Replacements in a minibinder against a Spiroplasma ribonuclease P protein

The target was the ribonuclease P protein component from an unclassified Spiroplasma.

Target sequence: MQKKFRLKKNYDFQRIINGKQKIHNNSFVIYYANNSLDHCRFGISVSKKNANAVNRNRIRRQIRSMLQKVWCLKNNNKDIIILVRAPYLKKEYSKNQNLLDILLKKIIK

Starting binder sequence: VYANEQRLPDGSLSADGIVFEDRVYMAISDANGEQVSVITKPKSDRAYEATVEFTDADGRPARATLRLEPDPDDADIWSVSLTRKEYLD

This is the structural model for those sequences.
């Protein structure tokens, strides 16, 4: 994922979380807010308590792969924090991809 | 970026924790999933105390005293516990 599609500052996280726009399912919690850009930005948050470093890096790569189609879309103005829930680890990639896609379609139109 | 999800003992509150760089963000939600507070603190090796006002599942106004504490071995891991709950009516 190119650096311009990443959330990088504490200000961004504070703003998005304070905005109180939250949606969730079994594998994900998503906080989101509008931005002033011409593209979406993403932060991927993985539990350090529930996953070791190898698994955390694998999960981040998997989610970046799932996001490939979304971050290429122009004229979407959302900053998105994706929190990976513990049940994610017990599901196949395709199931988690579907669960993420369902939530993102509600946010990015 | 590190996540911590917790449900507090009586099920009336839950917490989504996010650790990024030098800060901890704890988003507190009520039993209906409505966010009632965001507690933001610097990362540290010390615990914090915070209060949250909310409406419990029975529709009664309440105040929770919460303890936010880092794992003693890793300041990227945080937990939230309920130390006191009191009704305001």
């Amino acid at each position: 994922m190119q650096k311009k599609f990443r959330l990088k500052k504490n200000y961004d996280f504070q703003r998005i979380i304070n905005g109180k726009q939250k949606i969730h399912n079994n594998s994900f919690v998503i906080y989101y807010a509008n931005n002033s850009l011409d593209h979406c930005r993403f932060g991927i948050s993985v539990s350090k308590k529930n996953a070791n470093a190898v698994n955390r890096n694998r999960i981040r790569r998997q989610i970046r792969s799932m996001l490939q189609k979304v971050w290429c879309l122009k004229n979407n103005n959302k900053d998105i924090i994706i929190l990976v829930r513990a049940p994610y680890l017990k599901k196949e990639y395709s199931k988690n991809q579907n669960l993420l896609d369902i939530l993102l379609k509600k946010i990015i139109k | 970026v590190y996540a911590n999800e917790q449900r507090l003992p009586d099920g009336s509150l839950s917490a989504d924790g996010i650790v990024f760089e030098d800060r901890v963000y704890m988003a507190i939600s009520d039993a209906n999933g409505e966010q009632v507070s965001v507690i933001t603190k610097p990362k540290s090796d010390r615990a914090y105390e915070a209060t949250v006002e909310f409406t419990d599942a029975d529709g009664r106004p309440a105040r929770a005293t919460l303890r936010l504490e880092p794992d003693p071995d890793d300041a990227d891991i945080w937990s939230v516990s309920l130390t006191r709950k009191e009704y305001l009516d």

All structures and effects described here came from computation, and none was measured in the lab.

1. The first design combined G17A and F20H in the binder's second strand and was expected to enhance affinity. Phe20 had rested against target Lys8, Lys9, Asn10 and Phe13. His20 stayed against the last two and added hydrogen bonds to Asn10 and the Lys8 backbone. Position 17 had no lasting target contact as either glycine or alanine. Both replacements were carried forward, though this comparison could not separate their effects.

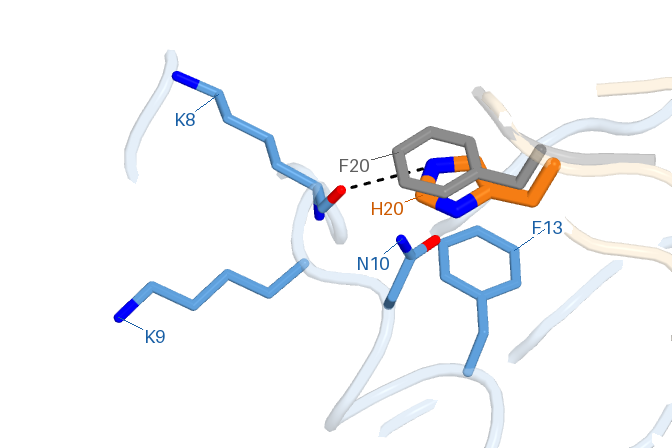
F20H, with the old side chain in gray, the new one in orange, and target Lys8, Lys9, Asn10 and Phe13 in blue. Dashes in these pictures mark polar contacts in a single prediction; the text follows the consensus of the predictions, so the two can differ.

2. D16W, in the same strand, left predicted affinity essentially unchanged. Asp16 had formed a salt bridge with target Lys22 and a hydrogen bond with Tyr31, whereas tryptophan lay against target Val29, Leu83 and Arg85. That packing, plus new hydrogen bonds elsewhere, may have offset the losses. Asp16 was retained.

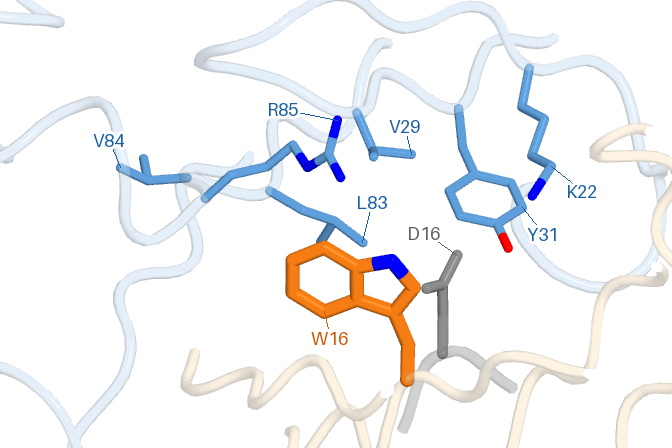
D16W with target Lys22, Val29, Tyr31, Leu83 and Arg85.

3. Together, A3L and E5Q in the first strand were expected to reduce affinity. Leu3 still touched target Leu83 but lacked alanine's backbone hydrogen bond to Ser45. Neutral Gln5 only grazed target Val29 and Arg85, giving up the salt bridge to that arginine. Either loss could have mattered, and the pair was dropped.

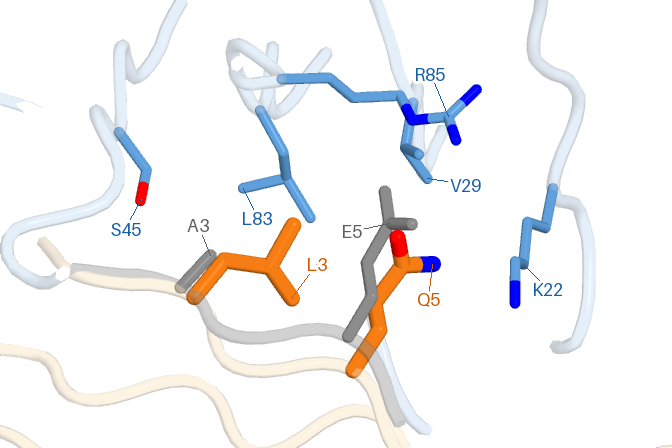
A3L and E5Q near target Val29, Ser45, Leu83 and Arg85.

4. H20F restored the original phenylalanine, with about the same expected affinity as the best design so far. Packing against target Lys8, Lys9, Asn10 and Phe13 apparently made up for histidine's hydrogen bonds. Since this design differed from the start only by G17A, that replacement probably supplied the earlier gain, perhaps by stiffening the strand. His20 stayed.

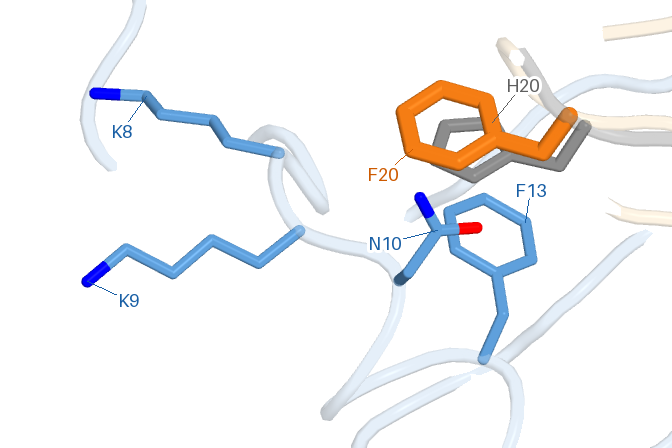
H20F beside target Lys8, Lys9, Asn10 and Phe13.

5. A3I and E5W in the first strand, with E21S and I77T in loops, were expected to reduce affinity sharply. Trp5 reached target Val29 but could not replace the salt bridge to Arg85. Ile3 preserved the contacts with target Ser45 and Leu83, Ser21 only brushed target Asn10, and Thr77 settled against target Lys49. The lost charge pair was a plausible cause, though not an isolated one, and none of the four was kept.

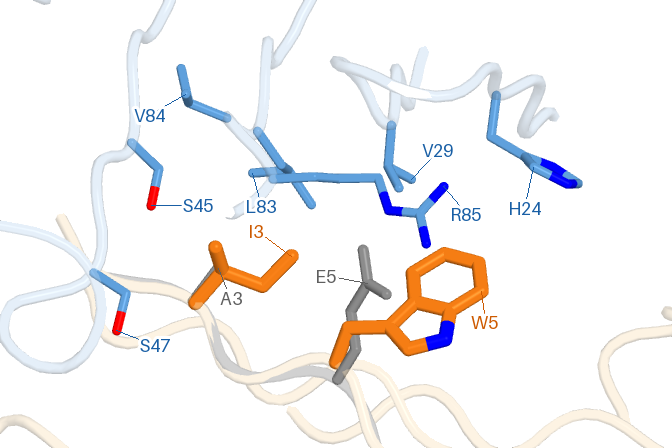
A3I and E5W with target Val29, Ser45, Ser47, Leu83 and Arg85.

6. The next design carried A3Q, E5L, S29E and I77V, and its predicted affinity fell. The binder shifted on the target, leaving Gln3 and Leu5 without stable contacts and breaking the salt bridge from binder Asp74 to target Lys48. Glu29, in the third strand, paired with target Lys20, apparently too little to compensate. Val77 skimmed target Lys49 as isoleucine had. The set was discarded.

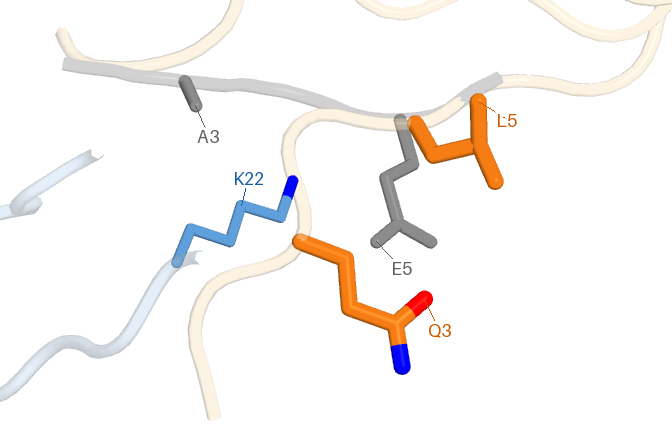
A3Q and E5L with target Lys22, the old binder superimposed on the new pose.

7. A27R, in the third strand, was expected to reduce affinity greatly. Ala27 had sat against target Tyr31, and with arginine there the binder could not be placed reliably. A long, positive side chain probably fitted poorly in a small space near target Lys20 and Lys22. Alanine was retained.

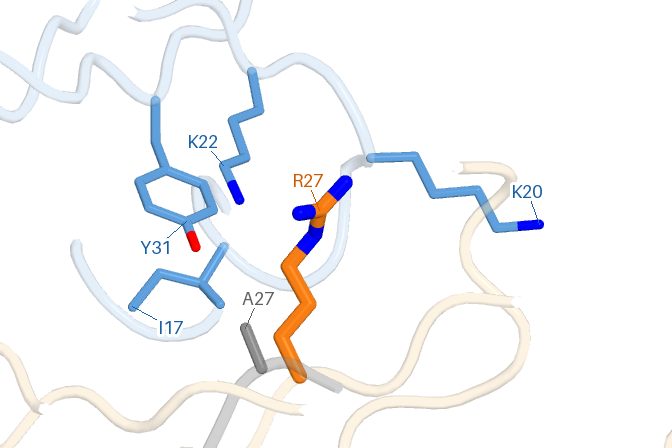
A27R among target Ile17, Lys20, Lys22 and Tyr31.

8. With the loop replacement D22H, expected affinity declined. Asp22 had hydrogen-bonded to target Asn10, while histidine found no steady partner. A new hydrogen bond from binder Ser29 to target Lys22 did not appear to cover the loss, so Asp22 remained.

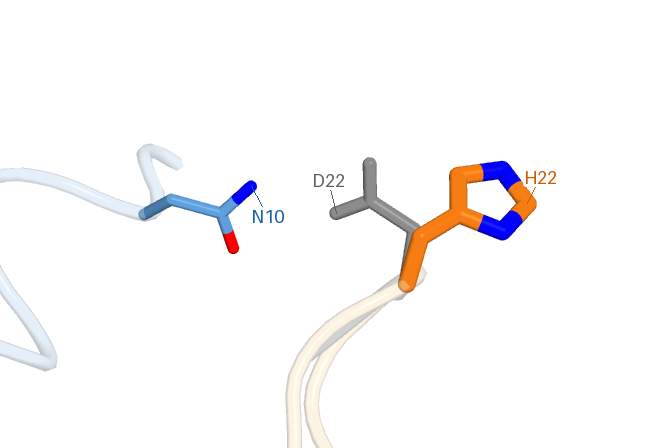
D22H next to target Asn10.

9. Combining E21Q, D30N, D45T and I77V was expected to enhance affinity. Glu21 had made only glancing contact from its loop, but Gln21 hydrogen-bonded to target Asn10 and the Lys8 backbone, plausibly because an amide can donate hydrogen bonds as well as accept them. Val77 leaned on target Lys48, while binder positions 30 and 45 made no lasting contact before or after. No single replacement could be credited, and all four entered the best design so far.

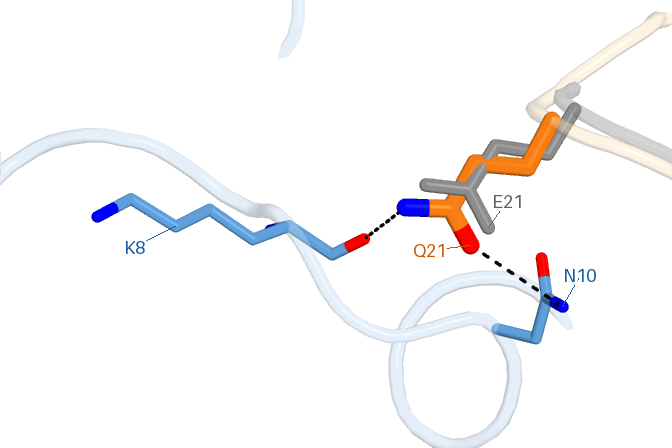
E21Q with target Lys8 and Asn10.

10. T40E, in the fourth strand, lowered predicted affinity. Both threonine and glutamate touched and hydrogen-bonded to target Gln14, so the local contacts did not explain the result. Farther away, binder Asn4 lost a hydrogen bond to target Ser47, and binder Arg7 approached the similarly charged target Arg85. Thr40 was kept.

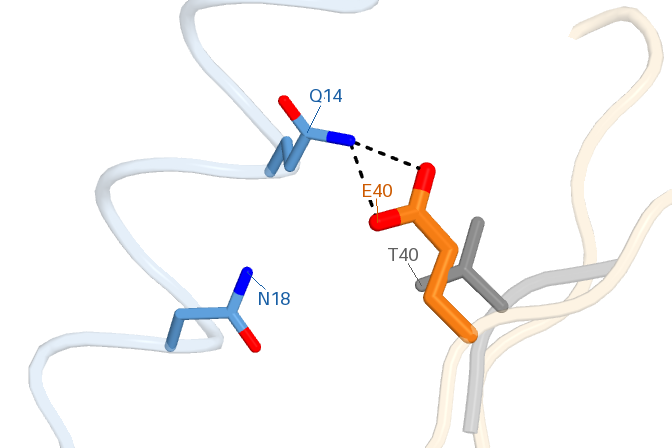
T40E near target Gln14 and Asn18.

11. For S29K in the third strand, a large reduction in affinity was expected. Serine had scarcely reached target Lys22, whereas lysine placed a second positive charge beside it, suggesting repulsion. Binder Asp16 also lost its packing against target Tyr31, and binder Gln21 its hydrogen bond to target Asn10. The replacement was dropped.

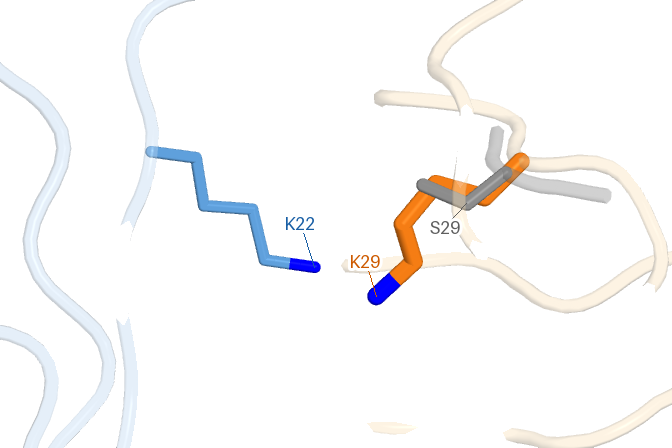
S29K beside target Lys22.

12. L82I, in the seventh strand, was expected to enhance affinity. Neither side chain made steady contact with the target, so the effect was presumably indirect, perhaps reflecting isoleucine's preference for strands. At the interface, binder Ala3 gained a backbone-to-backbone hydrogen bond with target Val46, while it and binder Asn4 lost bonds to target Ser47. Ile82 was carried forward.

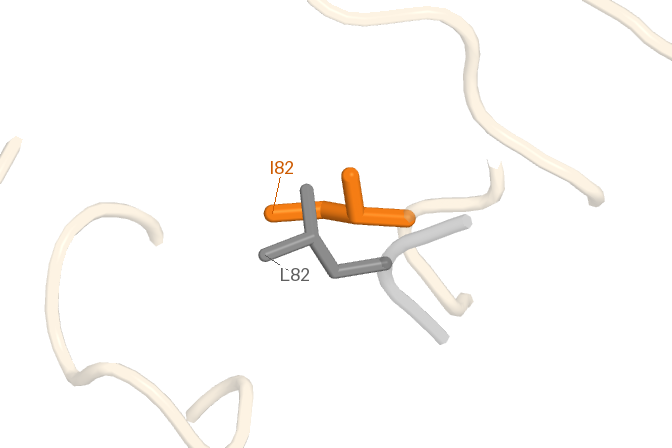
L82I, with no target residue near enough to be drawn.

13. V1H, A3T, D16E and Y25S, spread over the N-terminus and first three strands, were expected to reduce affinity severely. No dependable binding arrangement emerged, so the new contacts were unknown. Val1 and Ala3 had paired with the backbone of target Val46, Asp16 had engaged target Lys22 and Tyr31, and Tyr25 had covered target Phe13, Gln14 and Ile17. Removing that aromatic ring may have been costly, but its share could not be separated. All four were discarded.

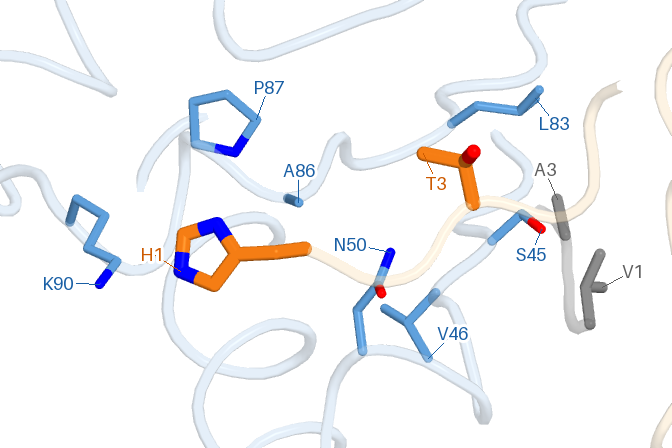
V1H and A3T overlaid on the earlier design's pose, with target Ser45, Val46 and Leu83.

14. Y2L in the first strand brought a steep drop in expected affinity. Leucine kept the backbone hydrogen bond to target Ser45 and the contact with Lys48, but no longer reached Arg56. Aromatic rings stack well against arginine, which may explain the preference for tyrosine. The bond between binder Ala3 and target Val46 also disappeared, and Tyr2 stayed.

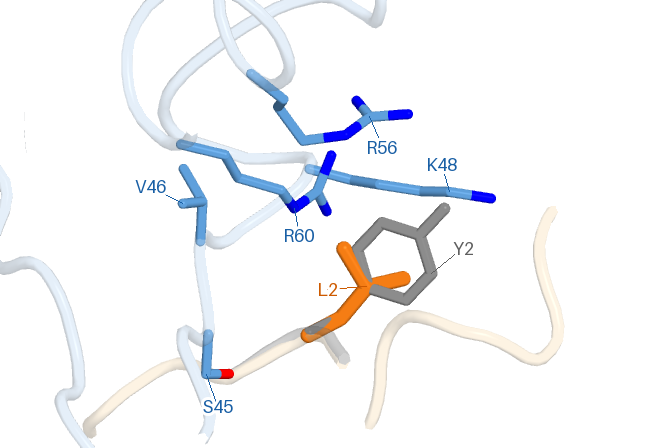
Y2L with target Ser45, Val46, Lys48, Arg56 and Arg60.

15. Pairing H20A with the loop replacement Q35S was expected to reduce affinity greatly. His20 had engaged target Lys8, Asn10 and Phe13, while Gln35 had touched target Lys20 and hydrogen-bonded to the Ile17 backbone. The shorter side chains probably could not span those distances, although the modelled complex was too uncertain to show this. Neither was kept.

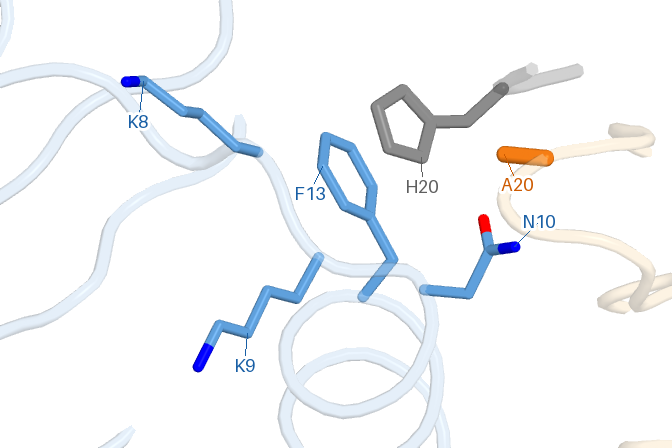
H20A overlaid on the earlier design's pose, with target Lys8, Lys9, Asn10 and Phe13.

16. On its own, E5Y in the first strand was expected to reduce affinity sharply. Glu5 had lain against target Arg85 in a salt bridge, whereas tyrosine made no lasting contact, and binder Ala3 lost its bond to target Val46. This supported the inference that losing the charge pair had also hurt the earlier designs altered at position 5. Glu5 was retained.

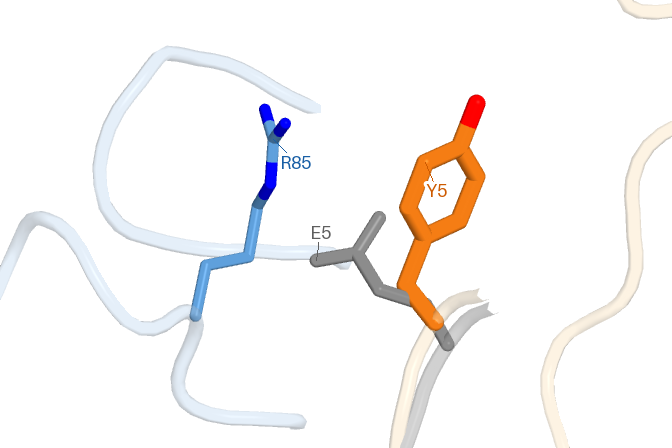
E5Y near target Arg85.

17. With H20F, Q21E, I28V and Q35K together, predicted affinity fell far below that of the best design so far. Phe20 and Glu21 both still contacted target Asn10, but neither hydrogen-bonded to the Lys8 backbone. Lys35 engaged target Asn18 and Gly19 in place of Ile17 and Lys20, and Val28, like isoleucine, had no steady target contact. H20F had been neutral earlier, which pointed toward the other replacements or their combination. None was carried forward.

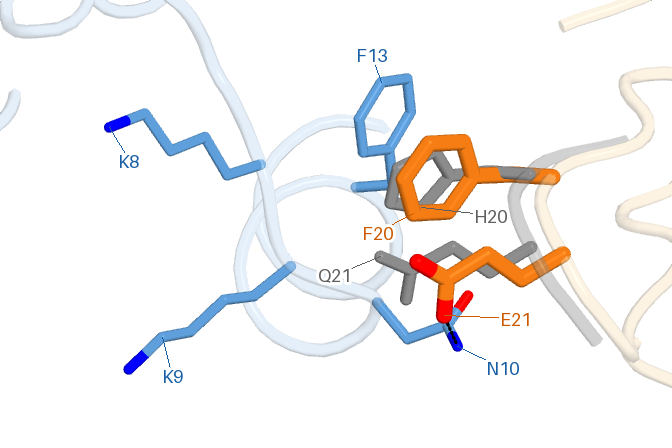
H20F and Q21E with target Lys8, Lys9, Asn10 and Phe13.

The best design overall was design 12, carrying G17A, F20H, E21Q, D30N, D45T, I77V and L82I. Its interface was modelled with confidence, and its predicted affinity was far above that of the start.

Final binder sequence: VYANEQRLPDGSLSADAIVHQDRVYMAISNANGEQVSVITKPKSTRAYEATVEFTDADGRPARATLRLEPDPDDADVWSVSITRKEYLD

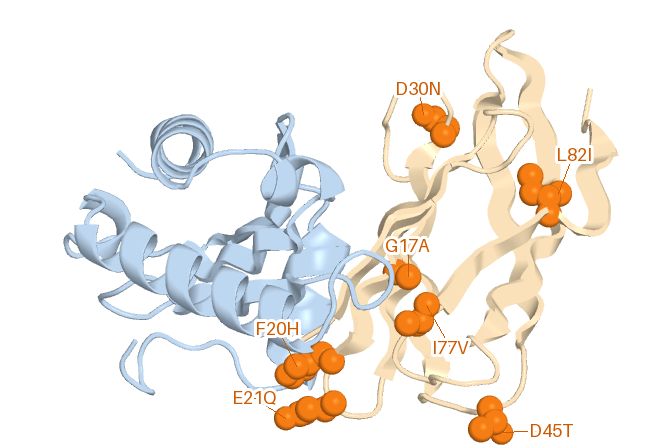
The final complex, with the target in pale blue, the binder in pale orange and side chains that differ from the start as orange spheres.

The predictions favored a binder whose first three residues hydrogen-bonded through their backbone to target Ser45 and Val46, with tyrosine at position 2 against target Lys48 and Arg56. They also favored acidic side chains facing the target's positive charges, most clearly Glu5 opposite target Arg85. Binder Asp74 and Asp76 paired with target Lys48 but were never varied, and Asp16 could trade its salt bridge for tryptophan packing at no evident cost.

Around target Lys8, Asn10 and Phe13, the favored binder had histidine or phenylalanine at position 20, aspartate at 22 and, less certainly, glutamine at 21. Binder Ile18 and Tyr25 covered the nonpolar surface around target Ile17, with binder Gln35 and Thr40 hydrogen-bonding nearby. Ala17 and Ile82 appeared to help the binder without contacting the target. The predictions argued against arginine in place of the small Ala27, lysine at 29 beside target Lys22, glutamate at 40, and giving up the ring at 2 or the negative charge at 5.